# Nanobody swaps against an EthD domain protein from Rhodococcus jostii

The surface this nanobody covers on its target, an EthD domain-containing protein from Rhodococcus jostii, runs along a helical stretch, through a loop and onto a beta strand. It mixes small and aliphatic side chains with a few polar ones.

Target sequence: MYTLMVLYGQPTNPHAFRTYYQDTHLPLARKLPGVRAIRYTVDVAAAEGAAPYGAIFEADFDSAEAMSAALTSPEGAAAQADVPNFATGEVWILHFEPTAT

Starting nanobody: DVQLVESGGGLVQAGGSLRVSCAASGRTFGILGMGWFRQAPGKEREFVAAINLLVDKTYYADSVKGRFTISRDSAKNTVYLQMNSLKPEDTAVYYCAAAHGLDEDEVGLDDEYDYWGQGTQVTVSS

Structure prediction before any mutation:
């Protein structure tokens, strides 16, 4: 199991972000080849103060190789190229092998 | 907007080595592809090398494979091209390019890159 995670900084217009993300961006992200599961939220809380992120996306793959193939595909390139159309804050793109307990 | 600034060009003897750098600044988050192109006088601009910044996968033109290495320093938003065993035919202006996403089958196509540097001259003397 290998996970891609995207952290979106707080958007300048949360309503516009949510509408575009759900209606336009997520359909592009769902086209990523080899994805086993997708999880996302547009409601992020912090223990104290405002959360530094306004949205979180996760996608699971069978391996780091499977994730790499997805991100270098036409579908991956299109999804990545779409991010500037809705993300006005910082965007962090992370990947890791989860440790299960 | 993203600005790309190349540096490290110069004059070098055939068989020598040179490293050029590309520093990215501005709104650089979400830039996941960077590459190098070159243009010699009287020729079309041609692909040299590219890197996918998320997974560190690299791509090279056949004419430079084994001699050139693309790498990056994520702490400095900088991509490098190490050029070894230089030949007079490597003489060109070297351009840095960047893209939000990079389809590996199209890394050599100018149209896949949204941002371009102004170039740095590399001259290889015989």
């Amino acid at each position: 199991m290998y996970t891609l995670m995207v952290l979106y900084g707080q958007p300048t217009n949360p309503h516009a972000f949510r509408t575009y993300y759900q209606d336009t961006h997520l359909p592009l992200a769902r086209k990523l080849p080899g994805v086993r599961a997708i999880r996302y939220t547009v409601d992020v809380a912090a223990a104290e103060g405002a959360a530094p992120y306004g949205a979180i996306f996760e996608a699971d793959f069978d391996s780091a190789e499977a994730m790499s193939a997805a991100l270098t595909s036409p579908e991956g390139a299109a999804a990545q190229a779409d991010v500037p159309n809705f993300a006005t804050g910082e965007v962090w793109i992370l990947h890791f092998e989860p440790t299960a307990t | 907007d993203v600005q790309l600034v190349e540096s490290g060009g110069g004059l070098v003897q055939a068989g020598g080595s040179l490293r050029v750098s590309c520093a990215a600044s501005g709104r650089t988050f979400g830039i996941l592809g960077m590459g190098w192109f070159r243009q010699a006088p009287g020729k079309e601009r041609e692909f040299v090398a590219a890197i996918n910044l998320l997974v560190d996968k690299t791509y090279y033109a056949d004419s430079v494979k084994g001699r050139f290495t693309i790498s990056r320093d994520s702490a400095k938003n900088t991509v490098y091209l190490q050029m070894n065993s230089l030949k007079p035919e490597d003489t060109a202006v070297y351009y840095c390019a960047a893209a939000h996403g990079l389809d590996e089958d199209e890394v050599g196509l100018d149209d896949e890159y949204d941002y371009w540097g102004q170039g740095t001259q590399v001259t290889v003397s015989s």

All structures here are models, and each effect on binding comes from a calculated score rather than an experiment. Numbering is sequential along each chain and follows no antibody scheme.

At the outset, the nanobody's CDR1 loop lies by the target's loop and strand, CDR2 spans the strand and the helix around target Ser68, and CDR3 follows the helical surface from target Thr72 to Pro84. Each variant carries one swap in the nanobody and is compared with the parent sequence, the best design up to that point.

## Tyr59 to Gln

Tyr59, in CDR2, only grazes the target's Thr72. Swapping it for Gln has a negative predicted effect.

Gln59 makes no lasting contact with the target, and binder Arg27 loses its hydrogen bond to the backbone of target Ala87. So small a direct contact hardly explains the result. The tyrosine may instead support the neighbouring binder loops.

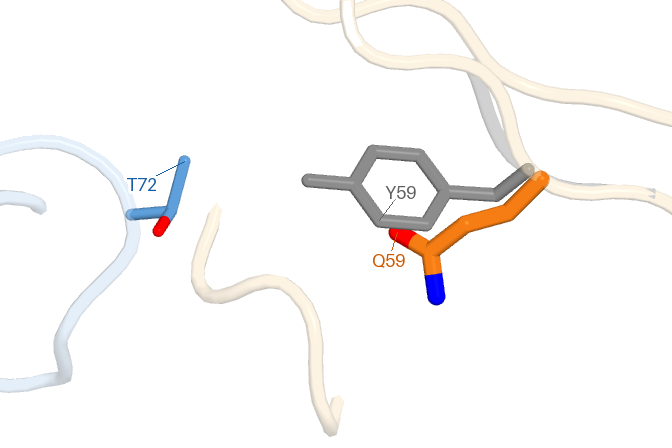
Tyr59 to Gln beside target Thr72, with the old side chain in gray, the new one in orange and target residues in blue. Throughout, dashed lines are the polar contacts of just the one model drawn; the discussion ignores those that don't recur across predictions.

## His100 to Phe

His100, in CDR3, rests against the target's Pro84. With Phe here, the variant is expected to be a weaker binder.

Phe100 keeps the proline contact, while binder Phe29 loses touch with target Gly89. An aromatic ring is evidently not enough. The smaller size or polar nitrogens of histidine may suit this spot better.

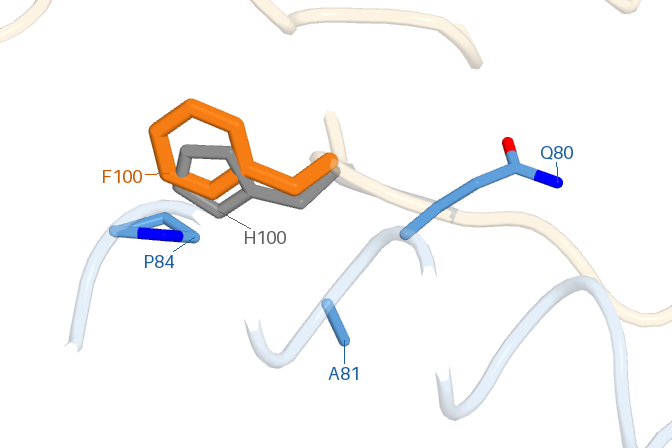
His100 to Phe, with target Gln80, Ala81 and Pro84.

## His100 to Ile

The same histidine, lying on target Pro84, now becomes a branched aliphatic residue. Predicted affinity is lower.

Ile100 touches target Ala81 as well as Pro84, so added contact need not mean a better design. Both Phe and Ile are wholly nonpolar, which suggests that some polarity is useful here, although no hydrogen bond from histidine to the target appears.

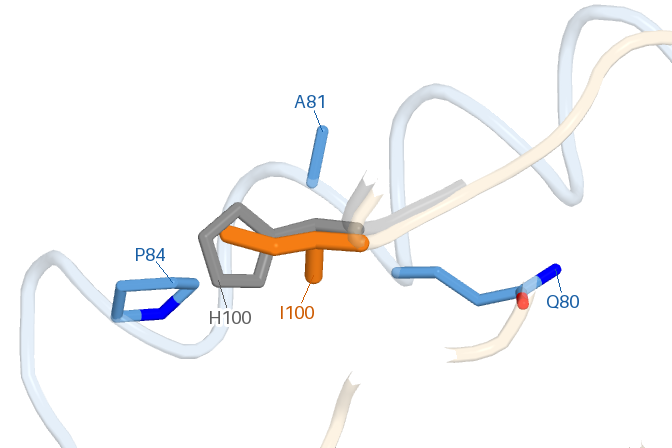
His100 to Ile, with target Gln80, Ala81 and Pro84.

## Leu102 to Gly

Leu102, in CDR3, lightly brushes the target's Leu71, Thr72 and Ala77. The swap to Gly is predicted to be severely damaging.

The model cannot place this variant on the target with confidence, so its contacts are unknown. Glycine removes the nonpolar side chain and loosens the backbone, and either change could unsettle CDR3.

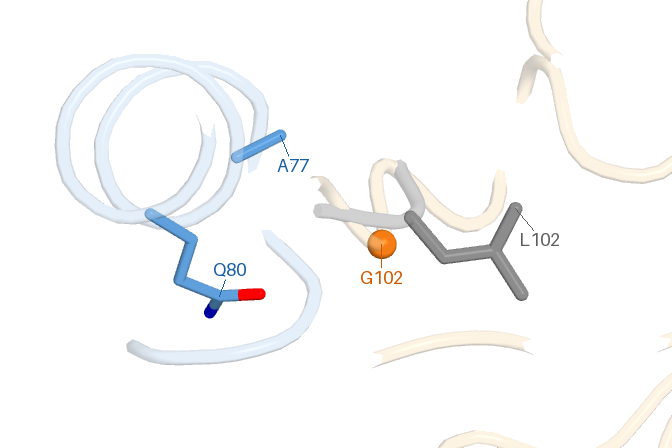
Leu102 to Gly, with target Ala77 and Gln80.

## Gly30 to Leu

Gly30, in CDR1, has no persistent contact with the target. With Leu in its place, the predicted effect is positive.

Leu30 reaches the target's Pro84, while binder Leu54 gives up its side-chain contact with target His95. Covering a nonpolar proline ring with an aliphatic group plausibly outweighs that loss. This variant becomes the parent sequence.

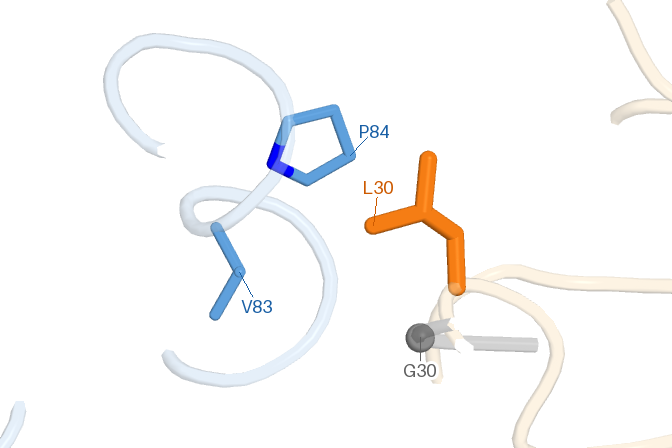
Gly30 to Leu, with target Val83 and Pro84.

## Gly101 to Met

Gly101, in CDR3, skims the target's Ala77, Gln80 and Ala81. The Met variant is far inferior by the score.

Met101 lies against target Leu71, Ala77 and Gln80, which looks favorable on contacts alone. Glycine probably lets the loop approach the helix closely, or adopt a backbone shape that a side chain would strain.

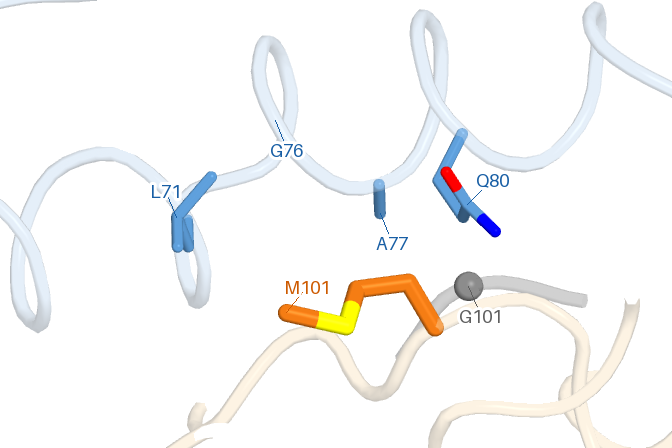
Gly101 to Met, with target Leu71, Gly76, Ala77 and Gln80.

## Phe29 to Gln

Phe29, in CDR1, lies across the target's Gly89, Glu90 and Val91, where the loop enters the strand. Swapping it for Gln is predicted to be advantageous.

Gln29 stays against Glu90 and forms a hydrogen bond to the backbone of Val91. Next door, binder Leu30 gains contact with target Val83 and Val91. The amide can pair with an exposed backbone group as a phenyl ring cannot, and it may also leave Leu30 room to settle. Gln29 joins Leu30 in the parent sequence.

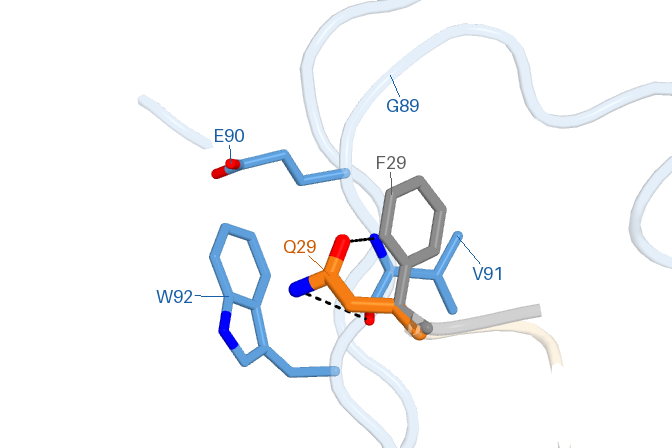
Phe29 to Gln, with target Gly89, Glu90, Val91 and Trp92.

## Gly101 to Asn

Gly101, close to target Ala77, Gln80 and Ala81, here becomes a small polar residue. The variant is expected to be a much weaker binder.

No reliable binding arrangement emerges from the model. Asn can often adopt backbone angles typical of glycine, so the result hints that lack of space is part of the difficulty, as it may be for Met.

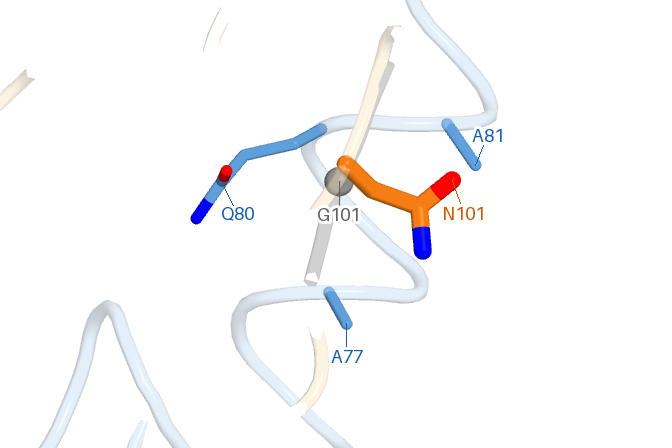
Gly101 to Asn, with target Ala77, Gln80 and Ala81.

## Leu102 to Phe

In the current parent sequence, Leu102 has glancing contacts with the target's Leu71, Thr72, Ala77 and Gln80. The predicted effect of Phe is negative.

The ring skirts the same residues and also target Ser73, without settling firmly on any. Taken with the Gly variant, this suggests that the position needs a side chain but is less suited to a broad, rigid one.

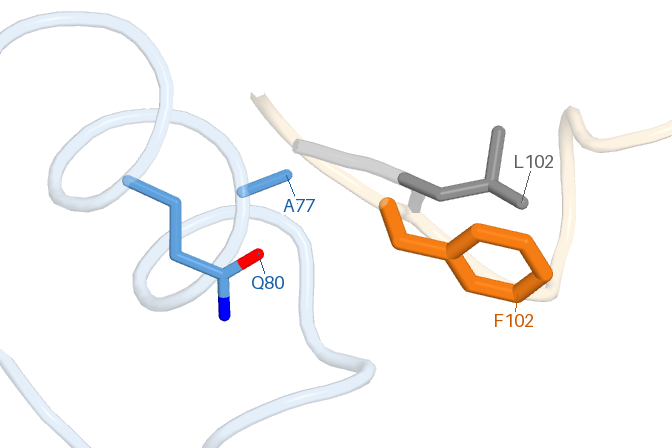
Leu102 to Phe, with target Ala77 and Gln80.

## Tyr59 to Pro

Tyr59, at the fringe of the interface by target Thr72, is swapped for Pro. Predicted affinity is much lower.

Pro59 does not hold any contact with the target. Proline lacks a backbone NH and restricts the chain, so it may distort this end of CDR2 as well as removing whatever the tyrosine provides.

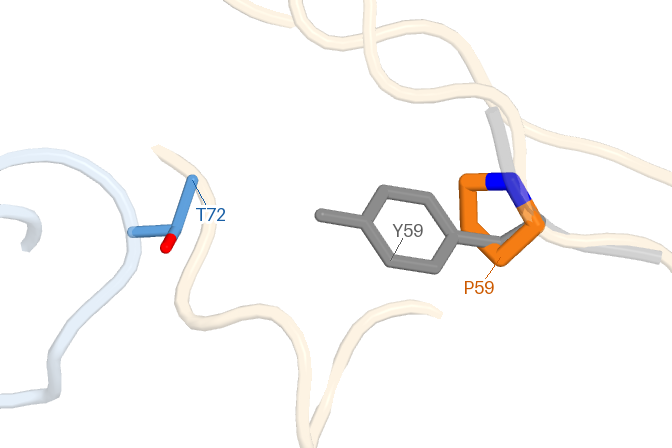
Tyr59 to Pro, with target Thr72.

## Tyr59 to Phe

This swap removes only the hydroxyl from the tyrosine that grazes target Thr72. It is predicted to be strongly damaging.

Phe59 loses steady touch with the target, although binder Asn52 now meets Thr72 and binder Glu104 gains a hydrogen bond to it. The contacts do not account for so large a drop. A polar tip may matter at position 59, which would fit the milder loss with Gln, though that variant has a different parent sequence.

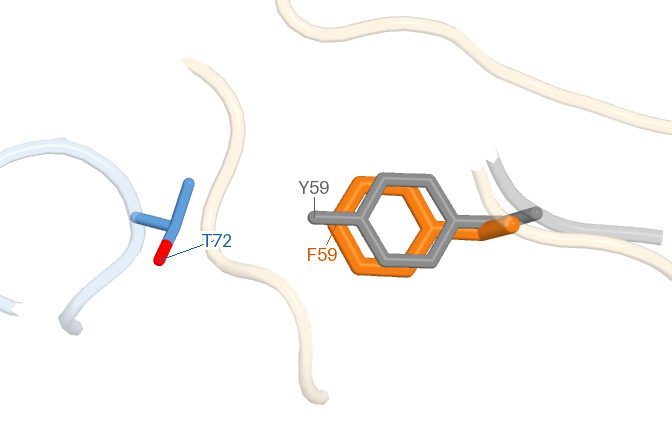
Tyr59 to Phe, with target Thr72.

## Leu30 to Val

Leu30 sits on a nonpolar patch made by the target's Val83, Pro84 and Val91. Shortening it to Val is predicted to be tolerated, with essentially no change.

Val30 keeps Pro84 and Val91 but no longer reaches Val83. Covering part of the patch seems sufficient. The parent sequence retains Leu.

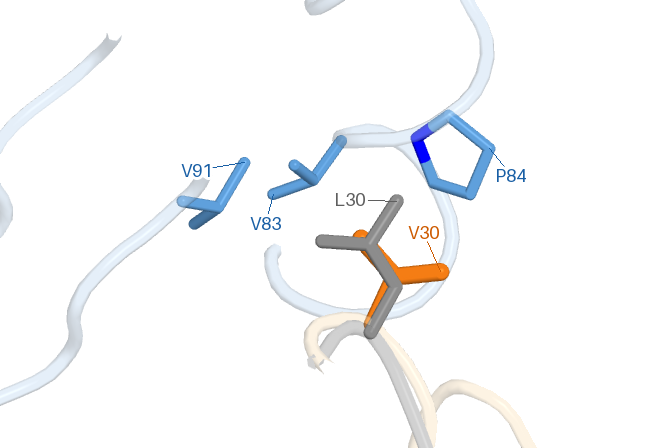
Leu30 to Val, with target Val83, Pro84 and Val91.

## Leu32 to Asn

Leu32, in CDR1, leans on the target's Gln80 and Ile93. The Asn variant is superior by the score.

Asn32 stays against Gln80 and now forms a hydrogen bond with it. The Ile93 contact goes, as does the contact between binder Leu30 and target Val83. Pairing one amide with another likely serves this polar spot better than covering it with leucine. Asn32 is carried forward with Gln29 and Leu30.

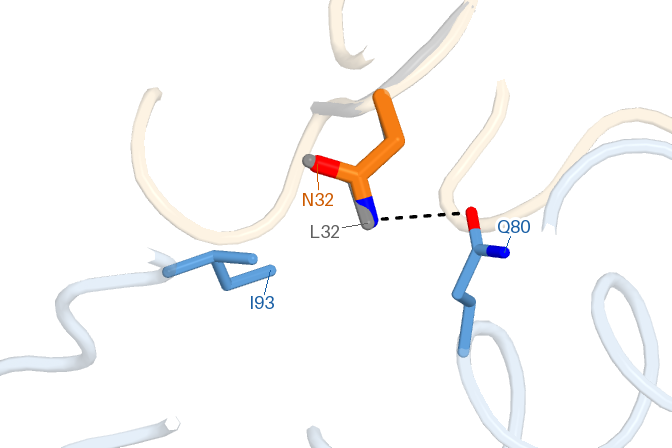
Leu32 to Asn, with target Gln80 and Ile93.

## Gln29 to Tyr

Gln29 now runs along the target's Glu90, Val91 and Trp92, with its hydrogen bond to the Val91 backbone. With Tyr here, the predicted effect is strongly negative.

Tyr29 lies on target Val83, Val91 and Ile93 without that bond, and the nanobody sits differently on the target. Binder Arg27 loses a hydrogen bond to the backbone of target Gly89, binder Leu30 leaves target Val91, and binder Leu54 leaves target Ile93. Binder Asn52 and Leu54 gain a hydrogen bond and a side-chain contact, respectively, with target Ser68. The bulky ring probably intrudes on the patch that Leu30 covers. Like Phe, it appears less suited to the strand than a slender amide.

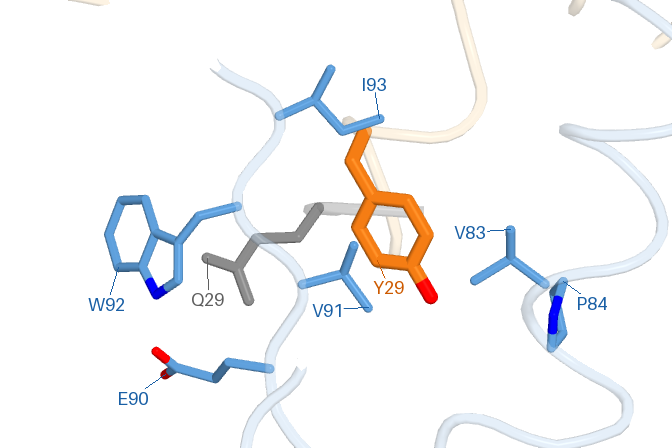
Gln29 to Tyr, with target Val83, Pro84, Glu90, Val91, Trp92 and Ile93.

## Leu102 to Val

Leu102, loosely bordering target Leu71, Thr72, Ala77 and Gln80, is swapped for the shorter Val. Predicted affinity is about the same.

Val102 still brushes Leu71, Thr72 and Ala77, while binder Gln29 loses contact with target Trp92. A compact aliphatic group seems to supply what glycine lacks without the bulk of Phe. Leu stays in the parent sequence.

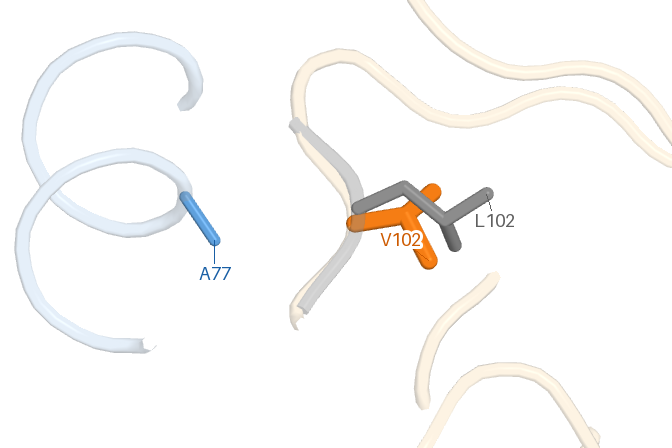
Leu102 to Val, with target Ala77.

## Asp103 to Glu

Asp103, in CDR3, sits against the target's Pro74. Lengthening it to Glu has a neutral predicted effect.

Glu103 keeps both the contact and the negative charge. No hydrogen bond to the target depends on the exact reach of the carboxylate, which may explain the tolerance. Asp is retained.

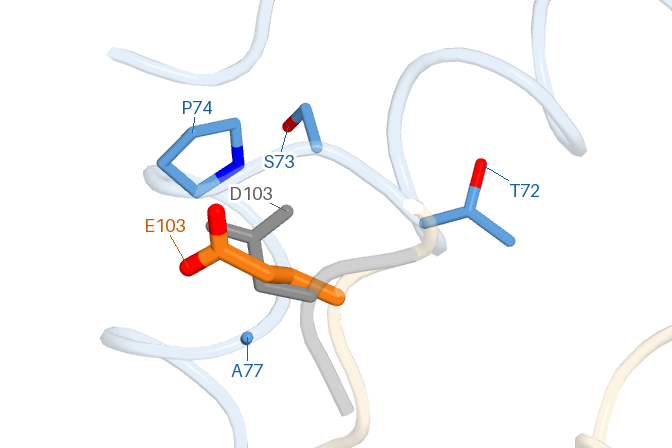
Asp103 to Glu, with target Thr72, Ser73, Pro74 and Ala77.

## Gly101 to Glu

Gly101, passing just over target Ala77, Gln80 and Ala81, is given an acidic side chain. The variant is expected to be a far weaker binder.

Its placement on the target is too uncertain to assign contacts. Burying a charge here would be costly, but nonpolar Met and neutral Asn also fare much worse than glycine. The simplest inference is that the side chain itself is the obstacle.

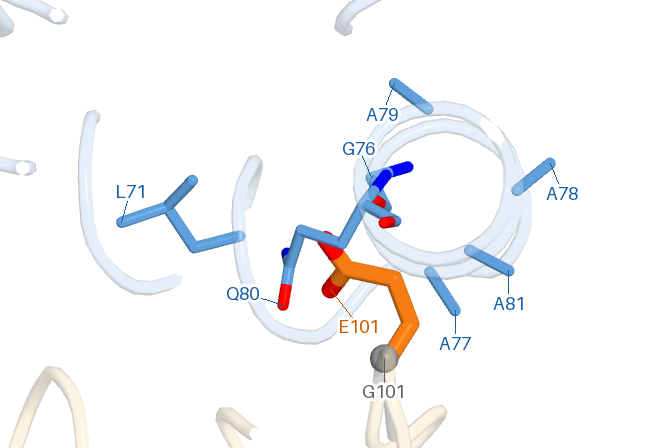
Gly101 to Glu laid onto the parent sequence's pose, with target Leu71 and the stretch from Gly76 to Ala81.

## Leu102 to Ile

Leu102, in light contact with target Leu71, Thr72, Ala77 and Gln80, becomes its isomer Ile. The variant is on a par with the parent sequence by the score.

Ile102 brushes the same residues. The position appears to call for a medium aliphatic side chain, with little preference about branching. Leu again stays.

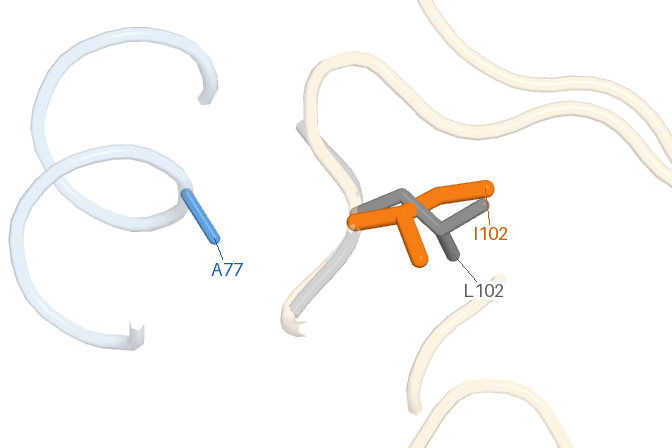
Leu102 to Ile, with target Ala77.

## Glu104 to Leu

Glu104, in CDR3, lies against the target's Thr72 and hydrogen-bonds to it both backbone to backbone and through a side-chain interaction. The Leu variant is inferior by the score.

Leu104 preserves the backbone pairing and the close contact, but the other hydrogen bond disappears. That loss is the likely cost, since leucine has no polar group to offer the threonine. Glu is kept.

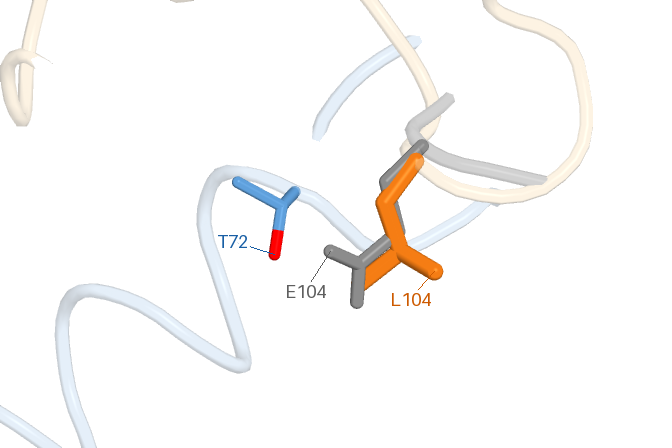
Glu104 to Leu, with target Thr72.

## The best design

The best design carries Gly30 to Leu, Phe29 to Gln and Leu32 to Asn, all in CDR1. It is far superior to the starting nanobody by the score, and its interface is modelled with confidence.

Final nanobody: DVQLVESGGGLVQAGGSLRVSCAASGRTQLINGMGWFRQAPGKEREFVAAINLLVDKTYYADSVKGRFTISRDSAKNTVYLQMNSLKPEDTAVYYCAAAHGLDEDEVGLDDEYDYWGQGTQVTVSS

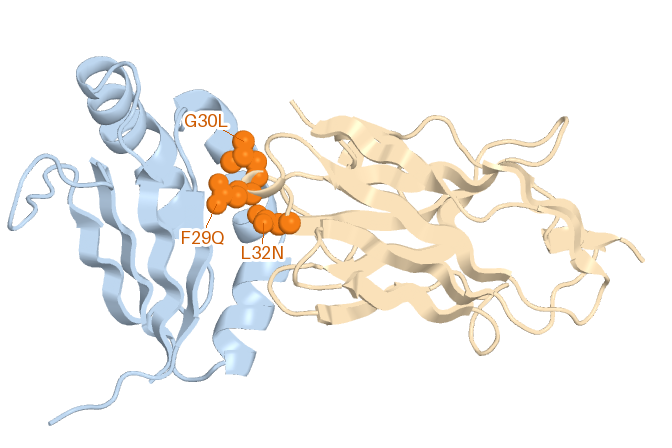
The whole final complex, with the target in pale blue, the binder in pale orange and the side chains that differ from the start as orange spheres.

## What this target wants from a binder

In CDR1, the predictions favor matching each side chain to the local chemistry. That means Gln at binder position 29 to bond with the backbone of target Val91, Leu or Val at 30 to cover target Pro84 and Val91, and Asn at 32 to pair with target Gln80. Binder Arg27 bonds to the backbone of target Ala87 and Gly89. In CDR2, Leu54 covers target Leu71 and Ile93, and Val55 meets target Ser68. These last three binder positions are not varied, so their preferences remain open.

Along the helical surface, the predictions favor the CDR3 chemistry already present: His at binder position 100 against target Ala81 and Pro84, Gly at 101, and Leu, Ile or Val at 102. Either Asp or Glu serves at 103 beside target Pro74, and Glu at 104 supplies hydrogen bonding to target Thr72.

The predictions disfavor aromatic rings at binder position 29, nonpolar replacements at 100 and 104, every side chain tried at 101, and Gly or Phe at 102. They also favor leaving Tyr59 alone. Like Gly101 and Leu102, it makes little direct contact with the target, yet swapping it can sharply lower predicted affinity.